# Tuning an antibody against a carboxypeptidase-like regulatory domain

The target is a carboxypeptidase-like regulatory domain-containing protein from Nocardiopsaceae, possibly just one domain of it: MTAITGTVYDSSGQPVEGVNIQWSSNEDPPVSSHERGSRTIDDGSYRLVLHRGSWDVHGTKDGTGTEVETVVLGADDAVVDLHFP

The starting binder is an antibody Fv, with a heavy and a light chain: VH: QVQLVQSGSELKKPGASVKVSCKASGYTFTEYGINWVRQAPGQGLEWMGWINTYTGTPTYAQGFTGRFVFSLDTSVSTAYLQISSLKAEDTAVYYCARDFVAGHGWGPSWHGMDVWGQGTTVTVSS VL: DIQMTQSPSTLSASVGDRVTITCRASQSIYKYLAWYQQKPGKAPKLLIYKASNLQSGVPSRFSGSGSGTEFTLTISSLQPDDFATYYCQQLFVWSTTFGQGTKLEIK

This is the structural model for those sequences.
Amino acid sequence: MTAITGTVYDSSGQPVEGVNIQWSSNEDPPVSSHERGSRTIDDGSYRLVLHRGSWDVHGTKDGTGTEVETVVLGADDAVVDLHFP
Amino acid sequence: QVQLVQSGSELKKPGASVKVSCKASGYTFTEYGINWVRQAPGQGLEWMGWINTYTGTPTYAQGFTGRFVFSLDTSVSTAYLQISSLKAEDTAVYYCARDFVAGHGWGPSWHGMDVWGQGTTVTVSS
Amino acid sequence: DIQMTQSPSTLSASVGDRVTITCRASQSIYKYLAWYQQKPGKAPKLLIYKASNLQSGVPSRFSGSGSGTEFTLTISSLQPDDFATYYCQQLFVWSTTFGQGTKLEIK
């Protein structure tokens, strides 16, 4: 299991607290996860621990979402920043 | 076999309360989120919300933040929907449905719902 | 909320026909769309996840396509068992929403 970390930014480039992090397996069939939830803290950062493989990740807050980022999670942790449009 | 079995149909008067149960079997209950979906007679599907079965934290769709309460009893692998102060417009079939893949975020799985209960008809009439 | 609009509302077809059902989103949902089949008196059944992936046990005559705001469900050769109501669902944001449904009837 490896981690995805990063920061969520608003359209003006400022970090956003309280963003719910959503993830989805790109495998067929999709891979389940043990992760129970991830939300950005006061500096806009988040951490998400997943199995290796391909994942889509995005953030949601107040009924809107960031762009979706695809990451192939290997042996090393990955950094994925997310941006509200 | 993975299944969700709901409690039987209910006939209620306006102002009463109802509690619908949804008992899971064939899988680890706390690993998969549970959705509640309403279908009024002759109408389409309406997502009511979702409950994180690991933390017990519910999330309600807009319009379901008042009289509707989701809860769990993990000792018997069961989710509950309670509706208070019943109104005639609450007449519907109520479904529970499990997230397709295990793992909880702050809402339902992006893959949809693969296992559904049989539905519980709640009829509210004077 | 993201609004999902299905067309047509009702479709009449014959066994053996190729049919398509369209679902449009009010904003991009990327590929995060599911299709369900529902027969009268029964719970919905998941057919397709993430726009184009066929759920286990679903006949191969069903297929899905699309991304962004426009999606289609196709039945390549309609069978008697396929007369039902079909729903799309966006799963891009946690406040997921269904389309209003498309009733597929025998001609």

Numbering runs sequentially along each chain. Antibody residues are marked heavy or light, and all others belong to the target. Every structure and outcome here is a computed prediction, and real binding may differ.

The site covers strands carrying Gln22, Ser24, Asp56 and His58, along with loops around Pro30, Arg36 and Val68. Heavy CDR-H3 runs along the stretch from Pro30 to Arg39 and reaches onto the strands, while the light chain meets the region around Asn26, Asp56 and Val68. Each step makes one mutation in the parent, the best design so far.

## 1. What does heavy Trp110Gln do in CDR-H3?

Heavy Trp110Gln is expected to enhance affinity greatly, and it becomes the parent. The tryptophan lies against Gln22, Ser24, Asp56 and His58. Glutamine stays against the first two and forms a hydrogen bond with His58, although heavy His111 loses its bond to Ser24. A slimmer, polar side chain probably suits this polar strand surface better than a broad ring.

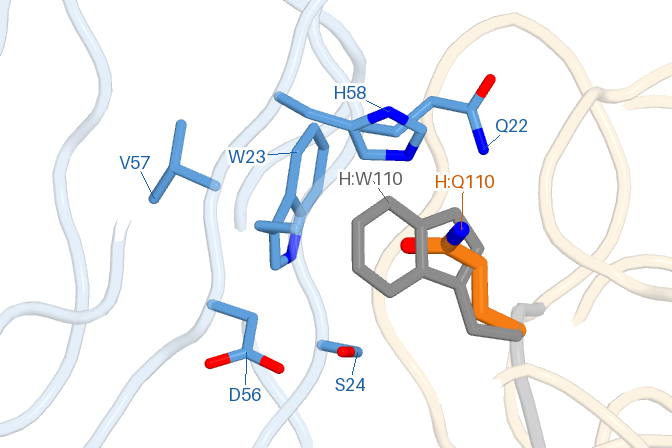
Heavy Trp110Gln near Gln22, Ser24, Asp56 and His58, with the old side chain in gray, the new one in orange and target residues in blue. Here and below, any dashes link polar atoms that lie close in one sampled model; some don't hold up in repeat predictions, and the text doesn't count them.

## 2. How does light Tyr30Ile fare in CDR-L1?

Light Tyr30Ile ranks worse, so the parent stays. Isoleucine rests on Val68 just as tyrosine does, but light Phe92 loses touch with Gly65 and light Val93 with Thr60. The shorter, branched side chain may change how the neighboring CDR-L3 settles on the target.

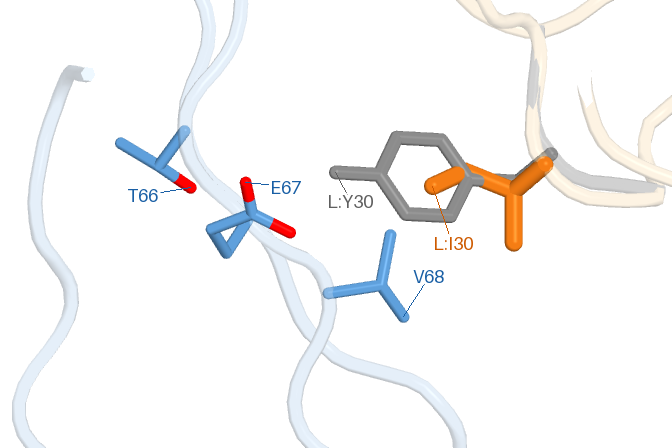
Light Tyr30Ile beside Thr66, Glu67 and Val68.

## 3. What comes of heavy His104Tyr?

Heavy His104Tyr is predicted to destabilize the complex and is dropped. In the parent, this CDR-H3 residue makes a backbone-to-backbone hydrogen bond with Glu35. Tyrosine keeps it, adds another with Gly37 and leans on Arg36. These contacts look favorable and do not explain the result.

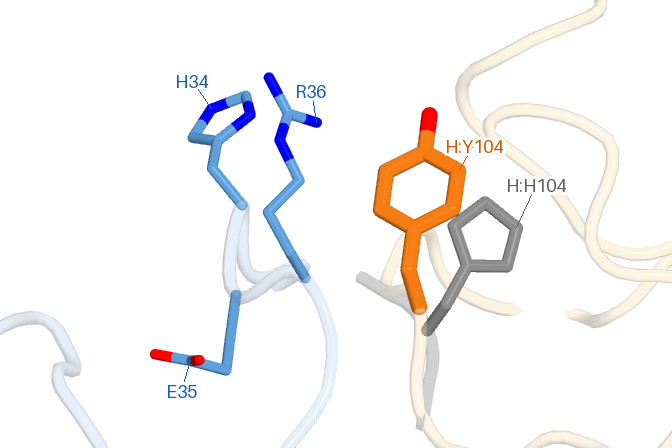
Heavy His104Tyr beside His34, Glu35 and Arg36.

## 4. What happens with heavy Tyr54Glu in CDR-H2?

Heavy Tyr54Glu ranks about the same as the parent and is not kept. Both side chains lie against Arg36, and glutamate adds a salt bridge to it. Charged groups give up favorable interactions with water when they pair, which may cancel the benefit.

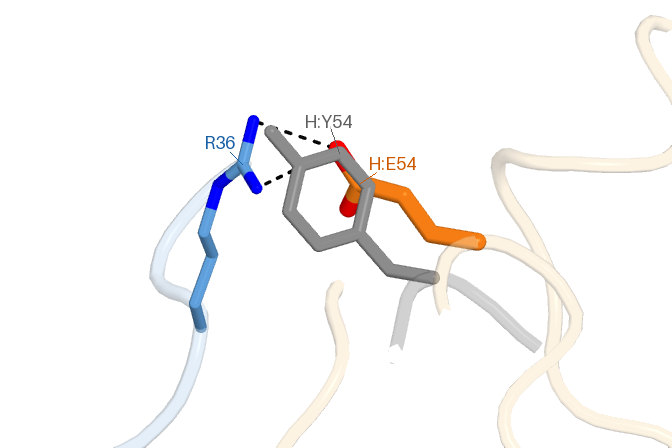
Heavy Tyr54Glu next to Arg36.

## 5. What about light Tyr30Trp?

With light Tyr30Trp, predicted affinity is essentially unchanged, and tyrosine stays. The larger ring keeps the contact with Val68 and extends to Glu67. Taken with the isoleucine result, this suggests that the position prefers an aromatic side chain but gains little from a bigger one.

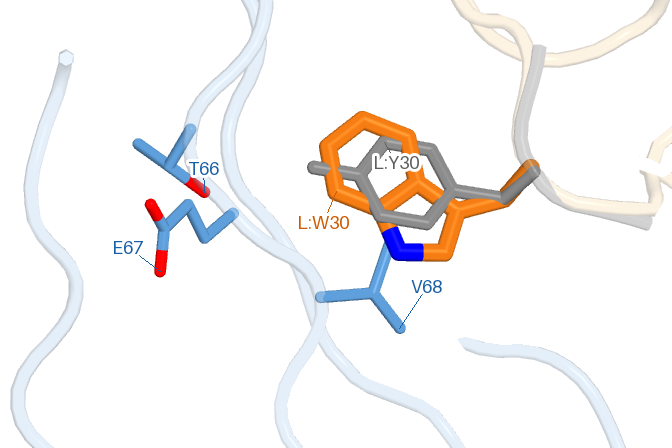
Light Tyr30Trp alongside Thr66, Glu67 and Val68.

## 6. Where does light Tyr32Phe lead?

Light Tyr32Phe is predicted to stabilize the complex and is carried forward. This CDR-L1 tyrosine donates a hydrogen bond to Asp56 and sits against Asp56 and Val68. Phenylalanine gives up the bond, keeps the packing and also meets His58, while light Val93 slips away from Thr60. The hydroxyl may cost more to accommodate here than its hydrogen bond repays.

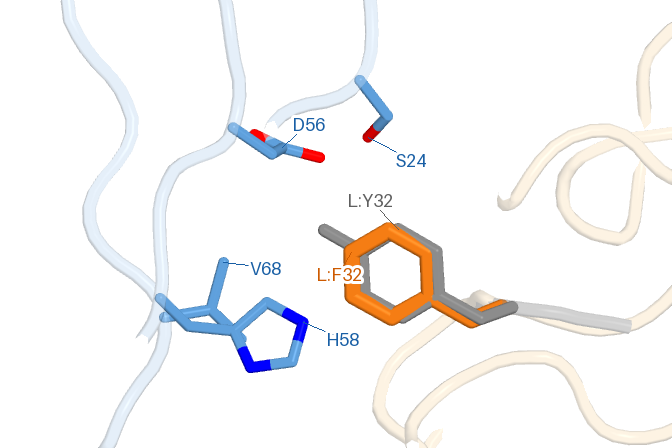
Light Tyr32Phe among Ser24, Asp56, His58 and Val68.

## 7. What does light Val93Leu do in CDR-L3?

Light Val93Leu ranks better and joins the parent. Valine only grazes Gln22, Thr60, Gly63 and Thr64, whereas leucine settles against Gly63 and Thr64. Its extra reach probably closes a gap to this loop, where glycine leaves the backbone open to a nonpolar neighbor.

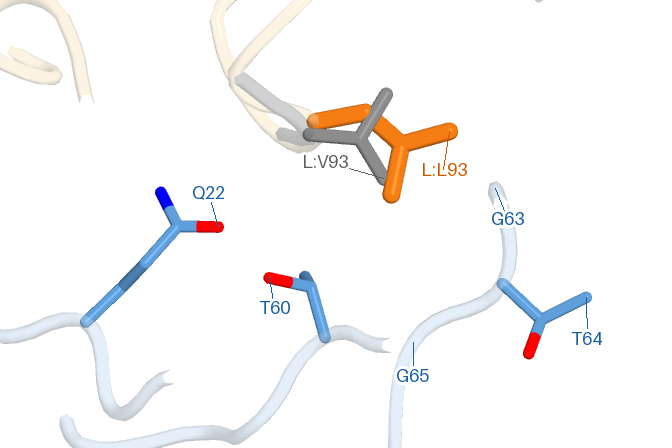
Light Val93Leu near Gln22, Thr60, Gly63 and Thr64.

## 8. How does heavy Ala102Leu compare?

Heavy Ala102Leu is expected to reduce affinity, so alanine remains. The backbone of this CDR-H3 residue hydrogen bonds to Ser32 and to the backbone of Ser33. With leucine, only the Ser32 bond survives, and heavy Gly103 also lets go of Ser33.

Farther off, heavy His104 picks up Trp23, but heavy Gln110 loses Gln22 and light Phe92 loses Val68. The added bulk seems to disturb the close pairing of the two backbones.

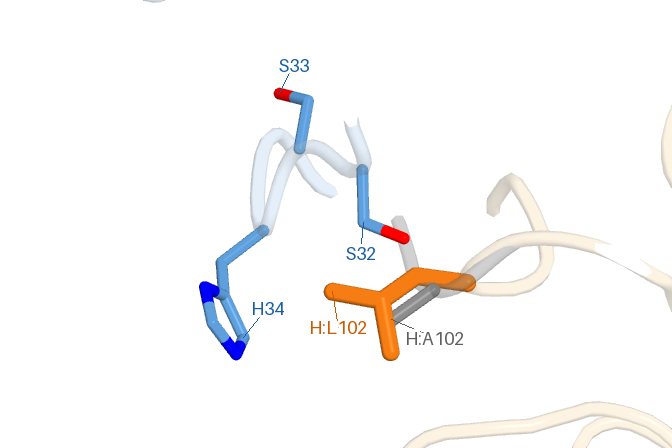
Heavy Ala102Leu beside Ser32, Ser33 and His34.

## 9. What is the effect of heavy Phe100Val?

Heavy Phe100Val leaves the ranking about level, and the parent stands. The phenylalanine in CDR-H3 lies on Pro30, which valine scarcely reaches. Aromatic rings often pair well with proline, but this contact appears dispensable, perhaps because heavy Val101, heavy His111 and light Tyr49 also cover Pro30.

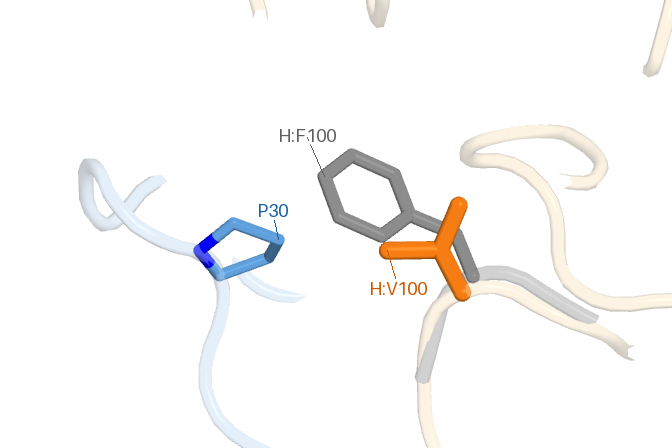
Heavy Phe100Val next to Pro30.

## 10. What does light Asn53Arg do in CDR-L2?

Light Asn53Arg makes no clear difference to predicted affinity and is left out. Asparagine just brushes Asp28. Arginine lies against it and hydrogen bonds to the backbone of Asn26 and Glu27. The cost of pinning down a long, flexible side chain may offset these new bonds.

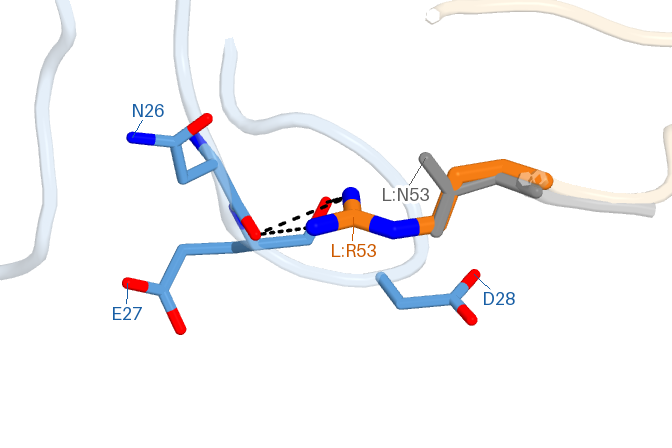
Light Asn53Arg near Asn26, Glu27 and Asp28.

## 11. How does light Lys50Leu turn out?

Light Lys50Leu ranks far worse and is discarded. This CDR-L2 lysine hydrogen bonds to Ser24, Asn26 and the backbone of Ser25, and forms a salt bridge with Asp56. Leucine can do none of this and makes only glancing contact with Ser25.

The losses spread: heavy Gly103 parts from Ser33, heavy Gln110 from Gln22 and light Phe32 from His58. The lysine's charged tip likely anchors the antibody in this oxygen-rich patch.

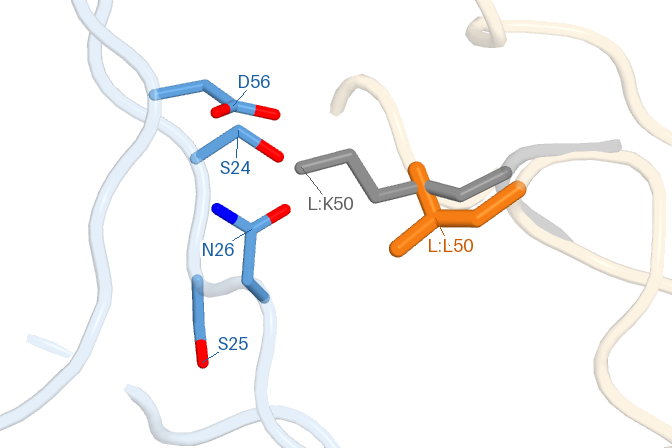
Light Lys50Leu among Ser24, Ser25, Asn26 and Asp56.

## 12. What happens with heavy Gln110Tyr?

Heavy Gln110Tyr is predicted to destabilize the complex severely, so glutamine stays. Tyrosine trades the hydrogen bond to His58 for one to Gln22 and presses against Gln22, Trp23, Ser24 and His58. Light Tyr30 also gains contact with Glu67.

Both tyrosine and tryptophan therefore touch more of the target than glutamine, yet rank well below it. The likely reading is that a large ring fits poorly here, or that the bond to His58 is especially valuable.

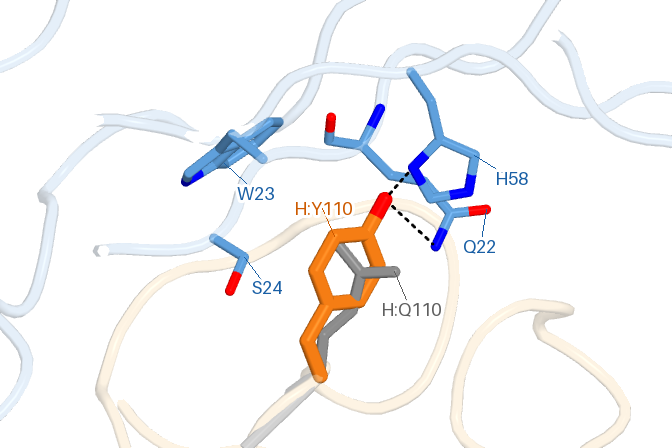
Heavy Gln110Tyr against Gln22, Trp23, Ser24 and His58.

## 13. What comes of heavy Val101Tyr?

Heavy Val101Tyr is expected to reduce affinity and is not adopted. The valine in CDR-H3 nestles against Pro30 and Ser32. Tyrosine exchanges both contacts for a hydrogen bond to the backbone of Trp23, and light Phe92 comes off Val68. A compact nonpolar group seems to match this loop better than a long ring.

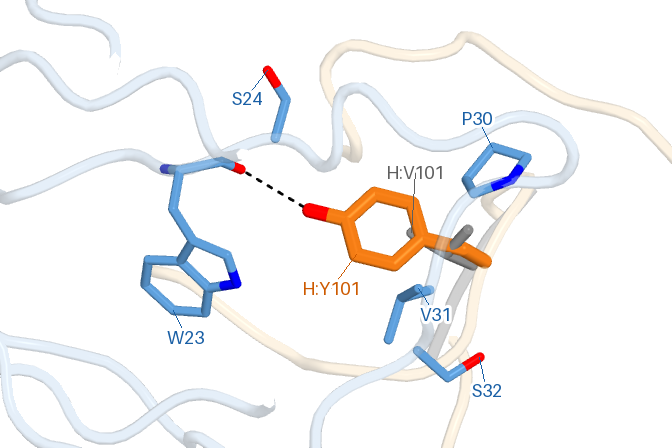
Heavy Val101Tyr near Trp23, Ser24, Pro30 and Ser32.

## 14. How does light Leu93Ser fare?

Light Leu93Ser ranks worse, and leucine is retained. The packing against Gly63 and Thr64 disappears, leaving serine with no lasting contact, although light Trp94 now meets Asn20. Since valine also trails leucine, the position probably needs a side chain long enough to reach the loop.

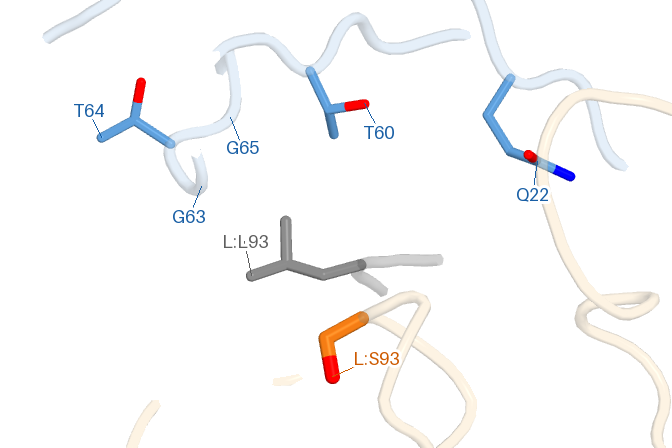
Light Leu93Ser near Thr60, Gly63, Thr64 and Gly65.

## 15. What does light Phe32Gln do?

Light Phe32Gln is predicted to leave the complex about as stable, and phenylalanine stays. The ring lies against Asp56, His58 and Val68, while glutamine merely skims Ser24 and Asp56. Heavy Gln110 loses its Gln22 contact and His58 bond but bonds to the backbone of Trp23. Heavy Gly103 releases Ser33, and light Tyr30 gains Glu67.

The contacts do not readily explain the tie. It does suggest that a ring is optional here, and that the gain in step 6 owes more to removing the hydroxyl than to extra packing.

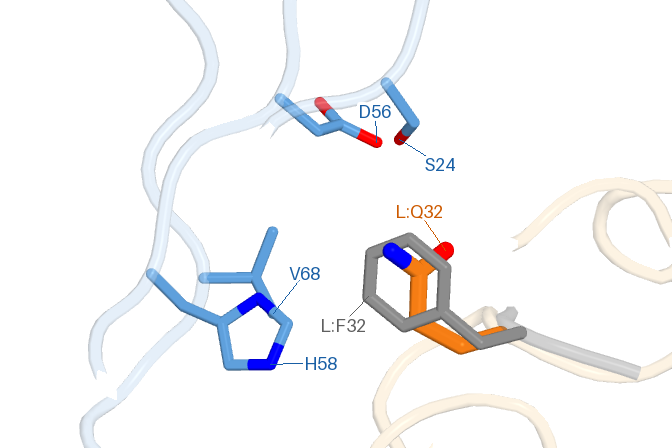
Light Phe32Gln among Ser24, Asp56, His58 and Val68.

## 16. What about heavy Gly103Trp?

Heavy Gly103Trp lowers the predicted affinity and is set aside. The glycine in CDR-H3 forms a backbone-to-backbone hydrogen bond with Ser33. Tryptophan rests on His34, and heavy His104 gains Trp23, but both this position and heavy Ala102 lose their bonds to Ser33. As in step 8, bulk appears to pry the backbones apart.

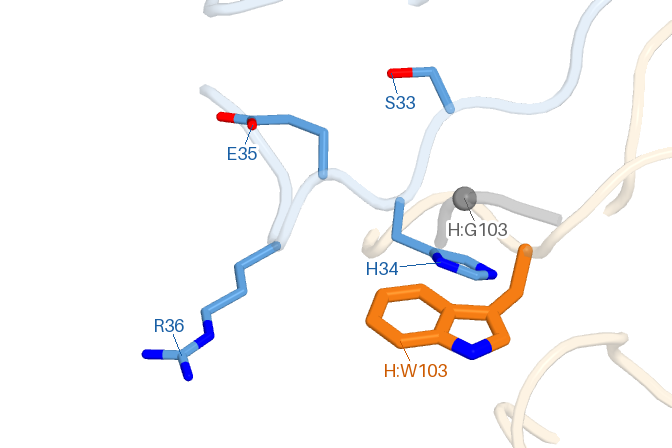
Heavy Gly103Trp beside Ser33, His34, Glu35 and Arg36.

## 17. What is the effect of light Tyr49Val in the framework?

Light Tyr49Val is predicted to destabilize the complex, so the parent is kept. Tyrosine hydrogen bonds to Asp28 and lies against Pro30, while valine makes no consistent contact. Heavy Ala102 also loses its bond to Ser32, and light Phe32 its contact with His58. Tyrosine probably suits this loop by offering both a ring for the proline and a hydroxyl for the aspartate.

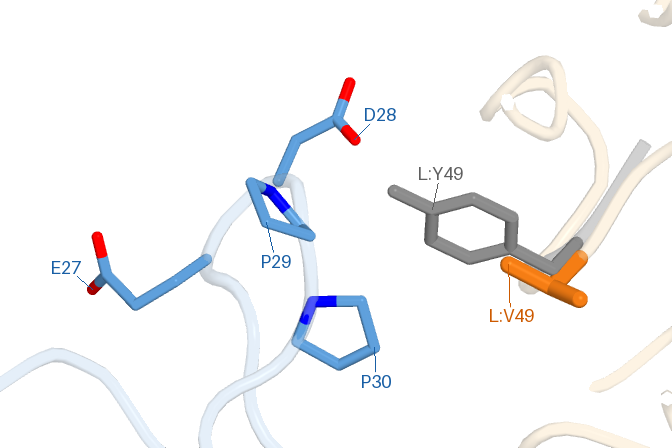
Light Tyr49Val near Glu27, Asp28, Pro29 and Pro30.

## The final design

The best design carries heavy Trp110Gln, light Tyr32Phe and light Val93Leu. It ranks far better than the start, and its interface is predicted with confidence.

Its sequence is: VH: QVQLVQSGSELKKPGASVKVSCKASGYTFTEYGINWVRQAPGQGLEWMGWINTYTGTPTYAQGFTGRFVFSLDTSVSTAYLQISSLKAEDTAVYYCARDFVAGHGWGPSQHGMDVWGQGTTVTVSS VL: DIQMTQSPSTLSASVGDRVTITCRASQSIYKFLAWYQQKPGKAPKLLIYKASNLQSGVPSRFSGSGSGTEFTLTISSLQPDDFATYYCQQLFLWSTTFGQGTKLEIK

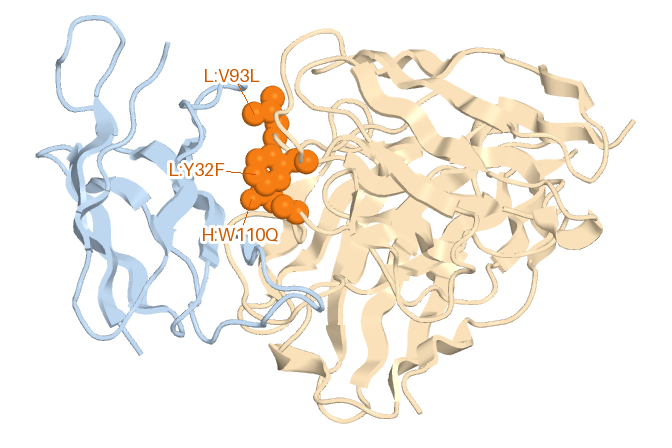
The whole final complex, with the target in pale blue, the antibody in pale orange and the side chains that differ from the start as orange spheres.

## What this target wants from a binder

On the polar strand surface, the predictions favor glutamine at heavy 110, bonded to His58, and lysine at light 50, engaging Ser24, Ser25, Asn26 and Asp56. The largest predicted penalties come from a big ring at the first position and a nonpolar leucine at the second.

Along the target's Pro30 loop, they favor small residues: valine at heavy 101 for packing, then alanine and glycine at heavy 102 and 103 for backbone pairing with Ser33. Bulk is best avoided at all three. Histidine is preferred to tyrosine at heavy 104, and light Tyr49 supplies useful contacts with Asp28 and Pro30. Heavy Trp106 and heavy His111 also sit in the interface, but their importance is untested.

Toward the loop from Gly63 to Val68, the predictions favor an aromatic residue at light 30, phenylalanine over tyrosine at light 32, and the reach of leucine at light 93. Shrinking heavy Phe100 is tolerated, while added charges at heavy 54 and light 53 bring no clear gain. Throughout, a side chain's size and polarity appear to matter more than how many target residues it touches.